# An antibody Fv against the helix and strand surface of UPF0235

How can one binder satisfy charged, polar and greasy side chains that lie close together? That is the problem at this site on UPF0235 protein A3I40_04020, from the Parcubacteria group. All structures and outcomes here are computed, and none rests on a binding measurement.

Target sequence: MKISVKVRTGAREEGVEEIDDNSFLVRVKAEPIDDKANKALLRVLARYFQVTPSVIKIIHGRSSKHKLIDVPLDNGQL

Starting Fv: VH: QVQLVESGGGLIQPGGSLRLSCAVSGFTFSKANMTWVRQAPGKGLEWVSVISQYGVIKYADSVVGRFTISRDNSKNTLYLQMNSLRAEDTAVYYCASNIPSVSVGKPAEYWGQGTLVTVSS VL: DIQMTQSPSTLSASVGDRVTITCRASQSVEDDLAWYQQKPGKAPKLLIYDADKLESGVPSRFSGSGSGTEFTLTISSLQPDDFATYYCQQRDVSSPPTFGQGTKVDIK

Predicted starting complex, target first:
């Protein structure tokens, strides 16, 4: 599943809000230092989608507040 | 007001099958992660299975291959199909839920009252 | 799997006592830890999530602390309603969300 993500850093609380189909606003507490904010983003998305953080890939916009992210959801029985 | 109601428990012989249901009201079911937790008589809590709002499924090692979790969002109902039941599956089975969009870190905040499954000859 | 070990398994305490229950994880779970209270014949009740966040409606005498592998639930002044069994649960998404074995708090 490919999703569009707008990231807010330095938030008081972490969270995920679905804006539109496959479009999300994600709040992270981490400062806007690239590695730390991206780590926090992947952890928050992993908790939201219930997938392992290592399978989530930032496809585009690694240094941007606007990212394209691949979240594989086919990890369980259907 | 949130309500989770389990049903389908009962007495069954080893090797038998049961299907548990959990009827949900009071929140948007399709946005919830749904969990089964069990408790053997006089014992602690044991996580059994989860199904996320996006259909990601996980099982405890003790039940994988024998139990199948599913959900029907049109009926606001969570299911647990239990096959090849063993004496050690005897427990009260709880359904529990959280809504990730409200708090991504919050575990099961809503619980049913449980349904008893007894596996005995 | 991440093994969660609670201590003590049981404790006896009087109303007004400060009660401390510990939970140890076999590997780091960061702050993905919850505490539950359970009374006989009842479903568990969420007390604490993310190691130290108090659930709405839970009395302020309950507090949680810790991160990584060691966590503590504290009841600052034990009340009659607090005699129950307490469970920790880790919620690392990369592993099954396992419970500790429980700590029973009894009247001394």
């Amino acid at each position: 599943m490919k999703i569009s993500v707008k990231v807010r850093t330095g938030a008081r609380e972490e969270g995920v809000e679905e804006i539109d189909d496959n479009s999300f606003l994600v709040r992270v507490k981490a400062e806007p230092i690239d590695d730390k904010a991206n780590k926090a983003l992947l952890r928050v998305l992993a908790r939201y989608f219930q997938v392992t953080p290592s399978v989530i890939k930032i496809i585009h916009g690694r240094s941007s507040k606007h990212k394209l992210i691949d979240v594989p959801l086919d990890n369980g029985q259907l | 007001q949130v309500q989770l109601v389990e049903s389908g428990g009962g007495l069954i012989q080893p090797g038998g099958s049961l299907r548990l249901s959990c009827a949900v009201s009071g929140f948007t079911f399709s946005k919830a992660n749904m969990t089964w937790v069990r408790q053997a008589p006089g014992k602690g809590l044991e996580w059994v299975s989860v199904i996320s709002q996006y259909g990601v499924i996980k099982y405890a090692d003790s039940v994988v291959g024998r139990f199948t979790i599913s959900r029907d969002n049109s009926k606001n109902t969570l299911y647990l199909q239990m096959n090849s039941l063993r004496a050690e599956d005897t427990a009260v089975y709880y359904c529990a839920s959280n809504i990730p969009s409200v708090s991504v870190g919050k575990p099961a905040e809503y619980w049913g009252q449980g349904t008893l499954v007894t596996v005995s000859s | 799997d991440i093994q969660m070990t609670q201590s003590p398994s049981t404790l006896s305490a009087s109303v007004g006592d400060r009660v401390t229950i510990t939970c140890r994880a076999s590997q780091s779970v960061e702050d993905d830890l919850a505490w539950y209270q359970q009374k006989p014949g009842k479903a568990p009740k969420l007390l604490i999530y993310d190691a130290d966040k108090l659930e709405s409606g839970v009395p302020s005498r309950f507090s949680g602390s810790g991160s990584g592998t060691e966590f503590t639930l504290t009841i600052s002044s034990l009340q009659p309603d607090d005699f129950a069994t307490y469970y920790c649960q880790q919620r690392d998404v990369s592993s099954p969300p396992t419970f500790g074995q429980g700590t029973k708090v009894d009247i001394k």

Numbering runs sequentially along each chain. Binder residues carry VH or VL, and residues without a prefix belong to the target.

At the start, acidic VL E30, VL D31, VL D32 and VL D50 form salt bridges with the helical arginines R43 and R47, while VH K31 pairs with E18. VH Y54 hydrogen-bonds to Y48 and rests against Y48, F49 and L73. Each mutant is compared with the parent, meaning the best design so far.

## The CDR-H3 loop

What does VH A108->G, near the end of CDR-H3, do? It is strongly favored by the calculation and becomes the parent. Neither residue holds a steady target contact. Elsewhere, VL D31 gains a salt bridge to R47 as VL D50 loses one, and VH V104 leaves Y48. Glycine allows more backbone conformations, so the loop may settle differently, although the contacts alone do not explain so large a gain.

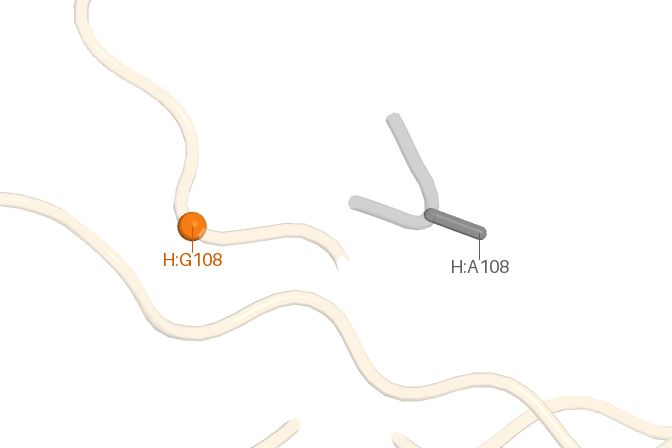
VH A108->G, with no target residue close enough to draw; close-ups show old side chains in gray, new ones in orange and target residues in blue. In every panel, a dashed line is a polar contact in that particular model; the text goes by what most predictions agree on, which may be fewer bonds.

How about VH G105->Q, in the same loop? The calculation favors it, and it is carried forward. Position 105 has no lasting contact before or after, but VH V102 now nestles against V44, R47 and Y48. VH Q53 and VH P100 lose their hold on Y48, and VL K53 is no longer near the like-charged K29. Replacing glycine may steer the loop toward the helix.

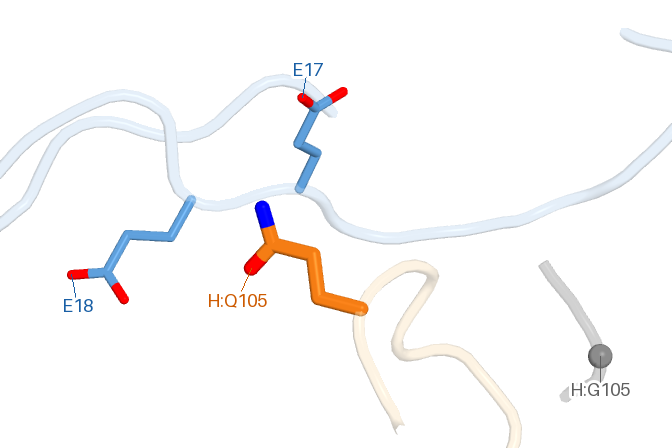
VH G105->Q, shown with target E17 and E18.

## CDR-H2 and the loops across from it

What follows from VH Y59->M in CDR-H2? This mutant is disfavored. The tyrosine only grazes L78, whereas methionine lies against Q77 in the target's tail. VH P100 regains Y48, and VH V104 loses G15. The contacts give no clear cause, but touching more of the tail does not guarantee a better prediction.

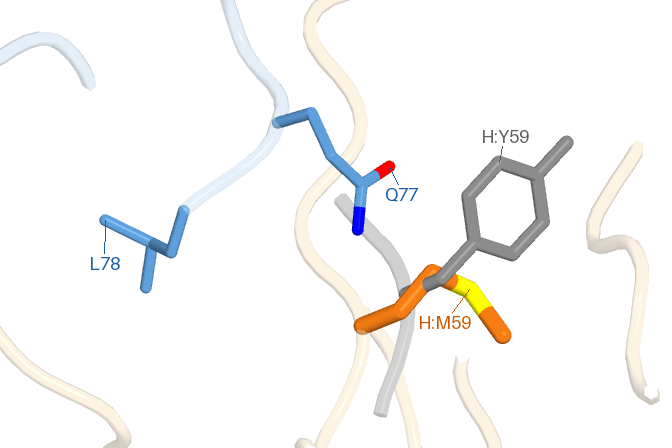
VH Y59->M beside target Q77 and L78.

What if VH K58->W and VH V102->W come together? The pair is strongly disfavored by the calculation, and the pose shifts. VH W58 keeps the lysine's hydrogen bond to the Q50 backbone and adds G76 and Q77. VH W102 lies against G15, V16 and R27, giving up the valine's helix contacts and backbone hydrogen bond to V16. VH V104 also loses its bond to V16. Tryptophan may be too bulky for the valine's niche, though neither mutation is tested alone.

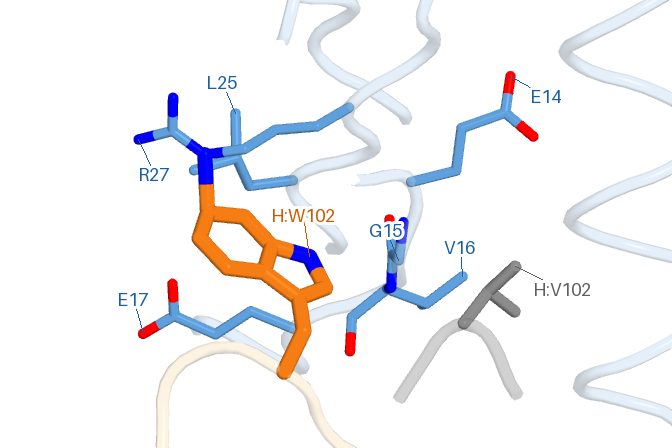
VH V102->W with target E14, G15, V16, E17, L25 and R27.

How do VH V56->T and VL D92->N fare together? The calculation disfavors them. Valine touches V51 and L73, while threonine keeps only V51, and VL position 92 makes no steady contact either way. A hydroxyl in place of a methyl plausibly suits this greasy patch less well, but the removed VL charge could also matter.

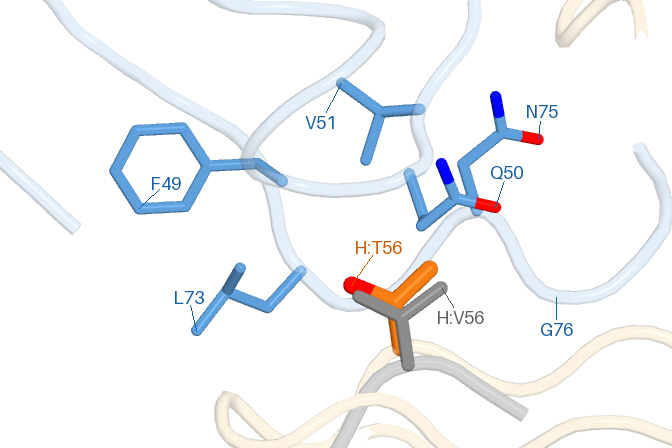
VH V56->T among target F49, Q50, V51, L73, N75 and G76.

Does VL S95->V, in CDR-L3, make a difference? The calculation is essentially indifferent, so the parent stays. Serine has no steady partner and valine merely brushes L78, probably too lightly to bury much nonpolar surface.

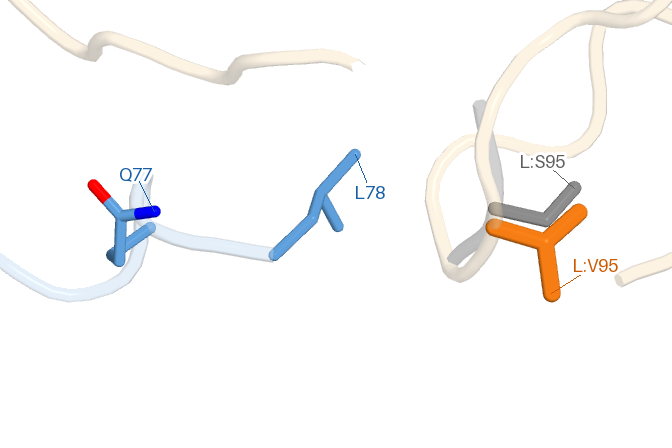
VL S95->V near target Q77 and L78.

And VH K58->S on its own? It comes out disfavored. Lysine hydrogen-bonds to the Q50 backbone, whereas serine keeps no steady contact. The likely issue is reach, since a short side chain cannot span the same gap.

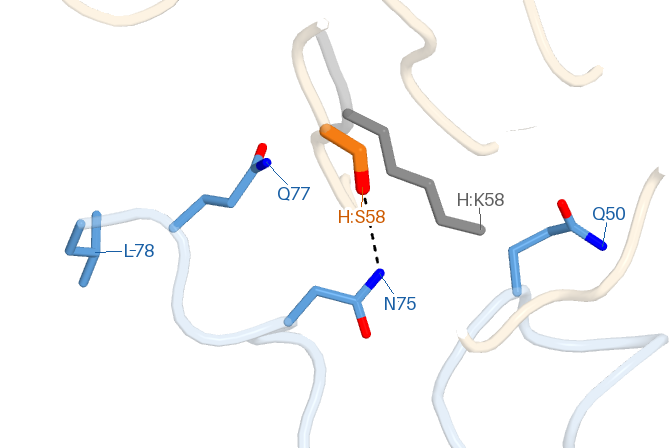
VH K58->S with target Q50, N75, Q77 and L78.

## CDR-H3 and CDR-L3

What comes of combining VH S101->W with VH V102->I? The calculation strongly disfavors this mutant, and the pose moves. Tryptophan reaches V16, where serine had no steady contact, but isoleucine loses the valine's helix contacts and backbone bond to V16. VH V104 loses its bond to V16 too, and VH S103 leaves Y48. Either mutation could be responsible; the result suggests that this stretch has little room for added bulk.

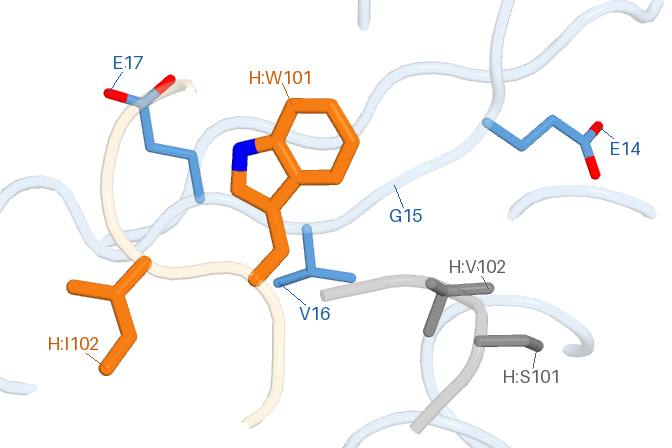
VH S101->W and VH V102->I with target E14, G15, V16 and E17.

What about VH N98->W with VL P97->Y? This pair is favored by the calculation and becomes the parent. Asparagine only skims Q50 and proline has no steady contact. Now tryptophan lies against Q50 and tyrosine hydrogen-bonds to it, while VH K58 gives up its bond to the Q50 backbone. A glutamine offers both a surface for a ring and an amide for a hydroxyl, which may explain the gain, though the credit belongs to the pair.

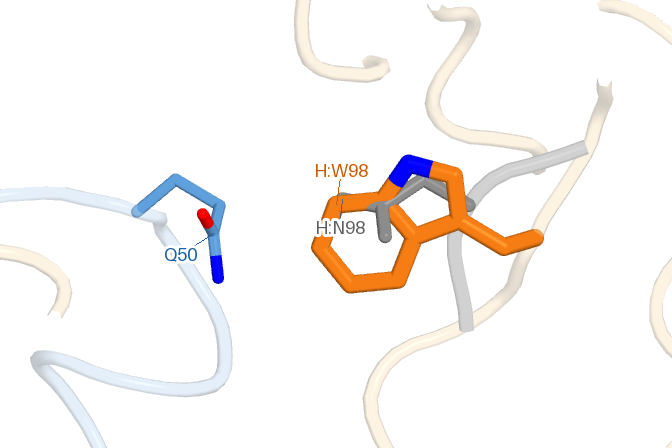
VH N98->W beside target Q50.

Does VL R91->N in CDR-L3 change the picture? It is neither favored nor disfavored, and is not kept. Neither residue steadily touches the target, yet the pose shifts. VH V102 loses V44, R47 and its backbone bond to V16, while VH V104 picks up R47 and Y48, and VH Q105 meets R47. These exchanges may roughly cancel.

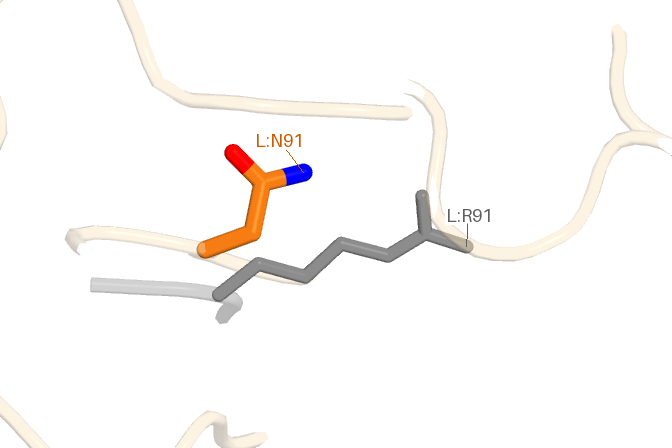
VL R91->N, with no target residue near enough to draw.

## Around Y48, Q50 and the target's tail

What is the effect of VH Y54->V in CDR-H2? It is heavily disfavored by the calculation. In the parent, tyrosine touches M1, Y48, F49 and L73. Valine keeps the others but loses Y48. Being nonpolar is apparently insufficient, and the patch seems to need the ring's breadth and reach.

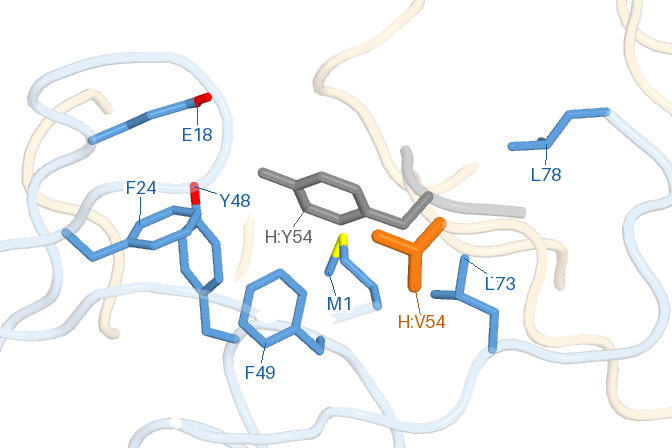
VH Y54->V with target M1, E18, F24, Y48, F49, L73 and L78.

How does VH Y59->N compare? The calculation rates it about level with the parent, which stays. A glancing contact with L78 becomes a glancing contact with Q77. The ring therefore seems dispensable here, so its loss is a poor explanation for the methionine result, although the parent has changed since then.

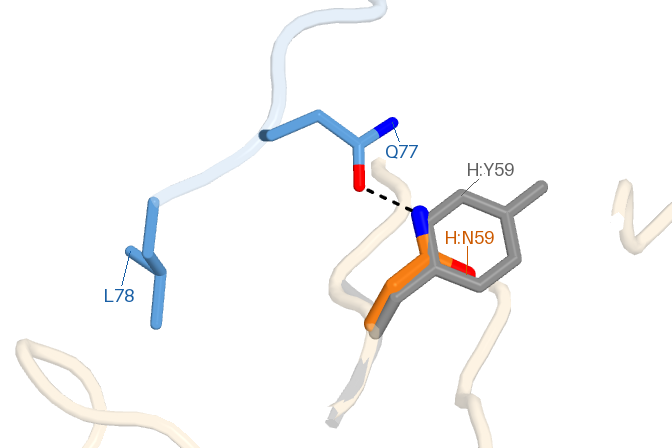
VH Y59->N near target Q77 and L78.

What happens with VH N33->M in CDR-H1? The calculation disfavors it. Asparagine only just reaches Q50, and methionine settles against it, but VH W98 loses its own contact with Q50. The two side chains may be competing for the same space.

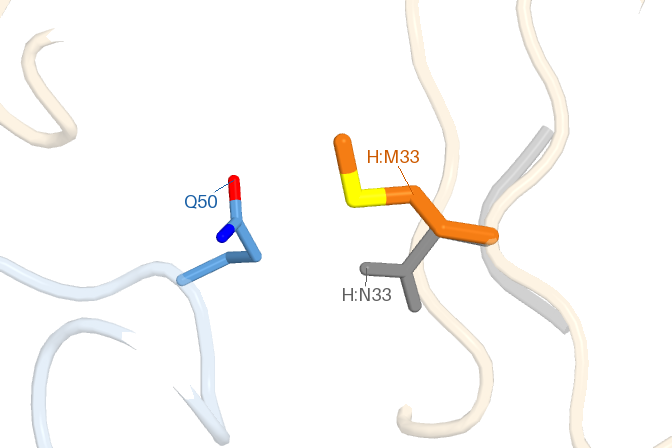
VH N33->M beside target Q50.

What does VL S95->R bring? The calculation shows no real preference, and the parent is retained. Arginine, like serine, finds no steady partner. Together with the valine result, this suggests a tolerant position at the rim of the interface.

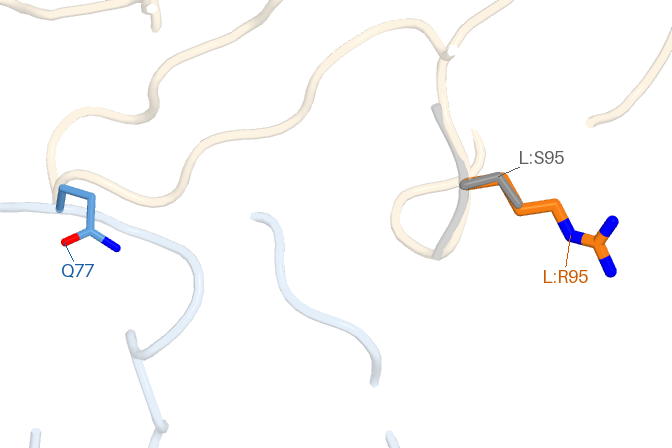
VL S95->R near target Q77.

Where does VH Y54->T lead? This mutant is strongly disfavored. The tyrosine lies against M1, Y48, F49 and L73, but with threonine the complex cannot be placed reliably, so its contacts are unknown. As with valine, a short branched side chain probably cannot stand in for the ring.

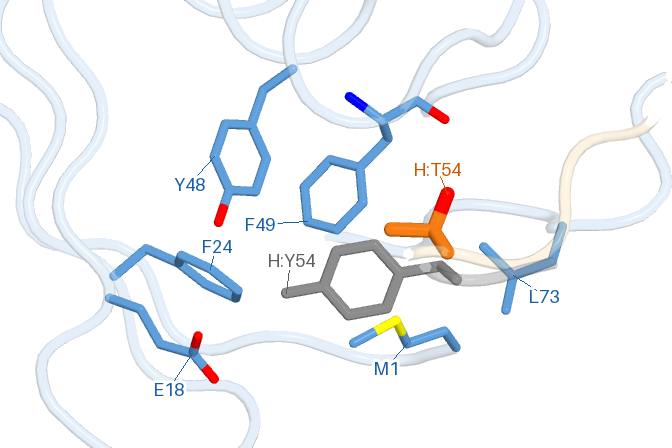
VH Y54->T laid onto the parent's pose, with target M1, E18, F24, Y48, F49 and L73.

What of VH W98->N together with VH I99->E? The calculation disfavors them by a wide margin. Returning to asparagine removes the tryptophan's contact with Q50, and position 99 has no steady contact in either form. VL E30 also loses its salt bridge to R47, while the VH Y59 backbone gains a hydrogen bond to Q77. Losing the ring may hurt, but so may a new charge within CDR-H3, and this mutant cannot separate the two.

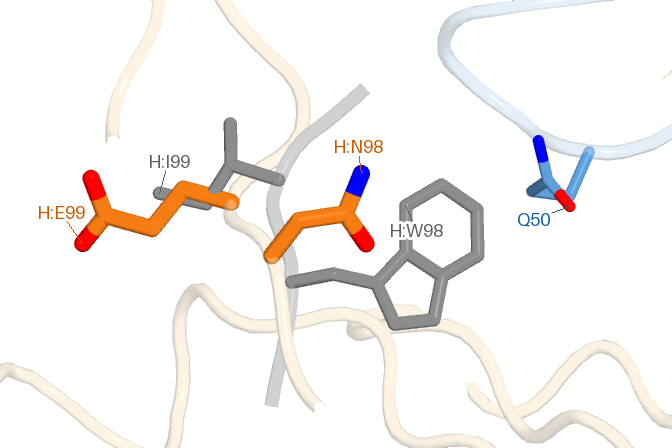
VH W98->N and VH I99->E with target Q50.

## The whole interface

The best design carries VH A108->G, VH G105->Q, VH N98->W and VL P97->Y. The calculation strongly favors it over the start, and its predicted interface is confident.

Final Fv: VH: QVQLVESGGGLIQPGGSLRLSCAVSGFTFSKANMTWVRQAPGKGLEWVSVISQYGVIKYADSVVGRFTISRDNSKNTLYLQMNSLRAEDTAVYYCASWIPSVSVQKPGEYWGQGTLVTVSS VL: DIQMTQSPSTLSASVGDRVTITCRASQSVEDDLAWYQQKPGKAPKLLIYDADKLESGVPSRFSGSGSGTEFTLTISSLQPDDFATYYCQQRDVSSPYTFGQGTKVDIK

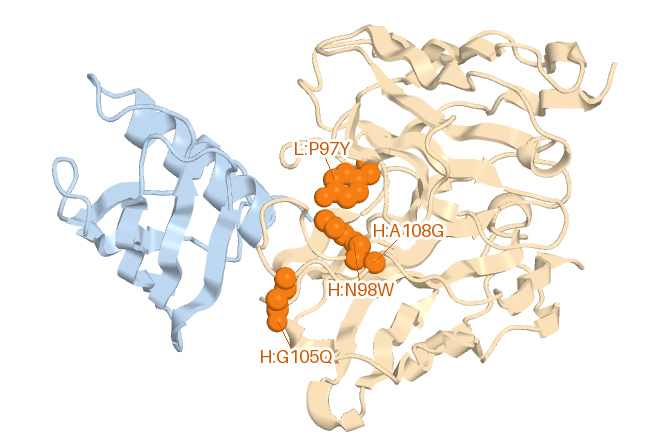
The final complex, with the target in pale blue, the binder in pale orange and side chains that differ from the start as orange spheres.

So what does this target want? The predictions favor a large aromatic residue at VH 54, spanning M1, Y48, F49 and L73, with nonpolar VH V56 against V51 and L73. They favor compact valines at VH 102 and VH 104, whose backbones hydrogen-bond to the V16 strand while VH V102 fits against the helix. Glycine at VH 108 and glutamine at VH 105 appear to support this loop indirectly.

At Q50, the predictions favor VH W98 and VL Y97 together, supplying a ring surface and a hydrogen bond. Acidic VL E30, VL D31 and VL D32 meet the R43 and R47 pair, and VH K31 meets E18, although no mutant tests these positions directly.

The predictions argue against a small side chain at VH 54, serine at VH 58, added bulk around VH 101 and VH 102, and crowding Q50 from VH 33. Extra contact with the tail at Q77 and L78 brings no predicted benefit in these mutants.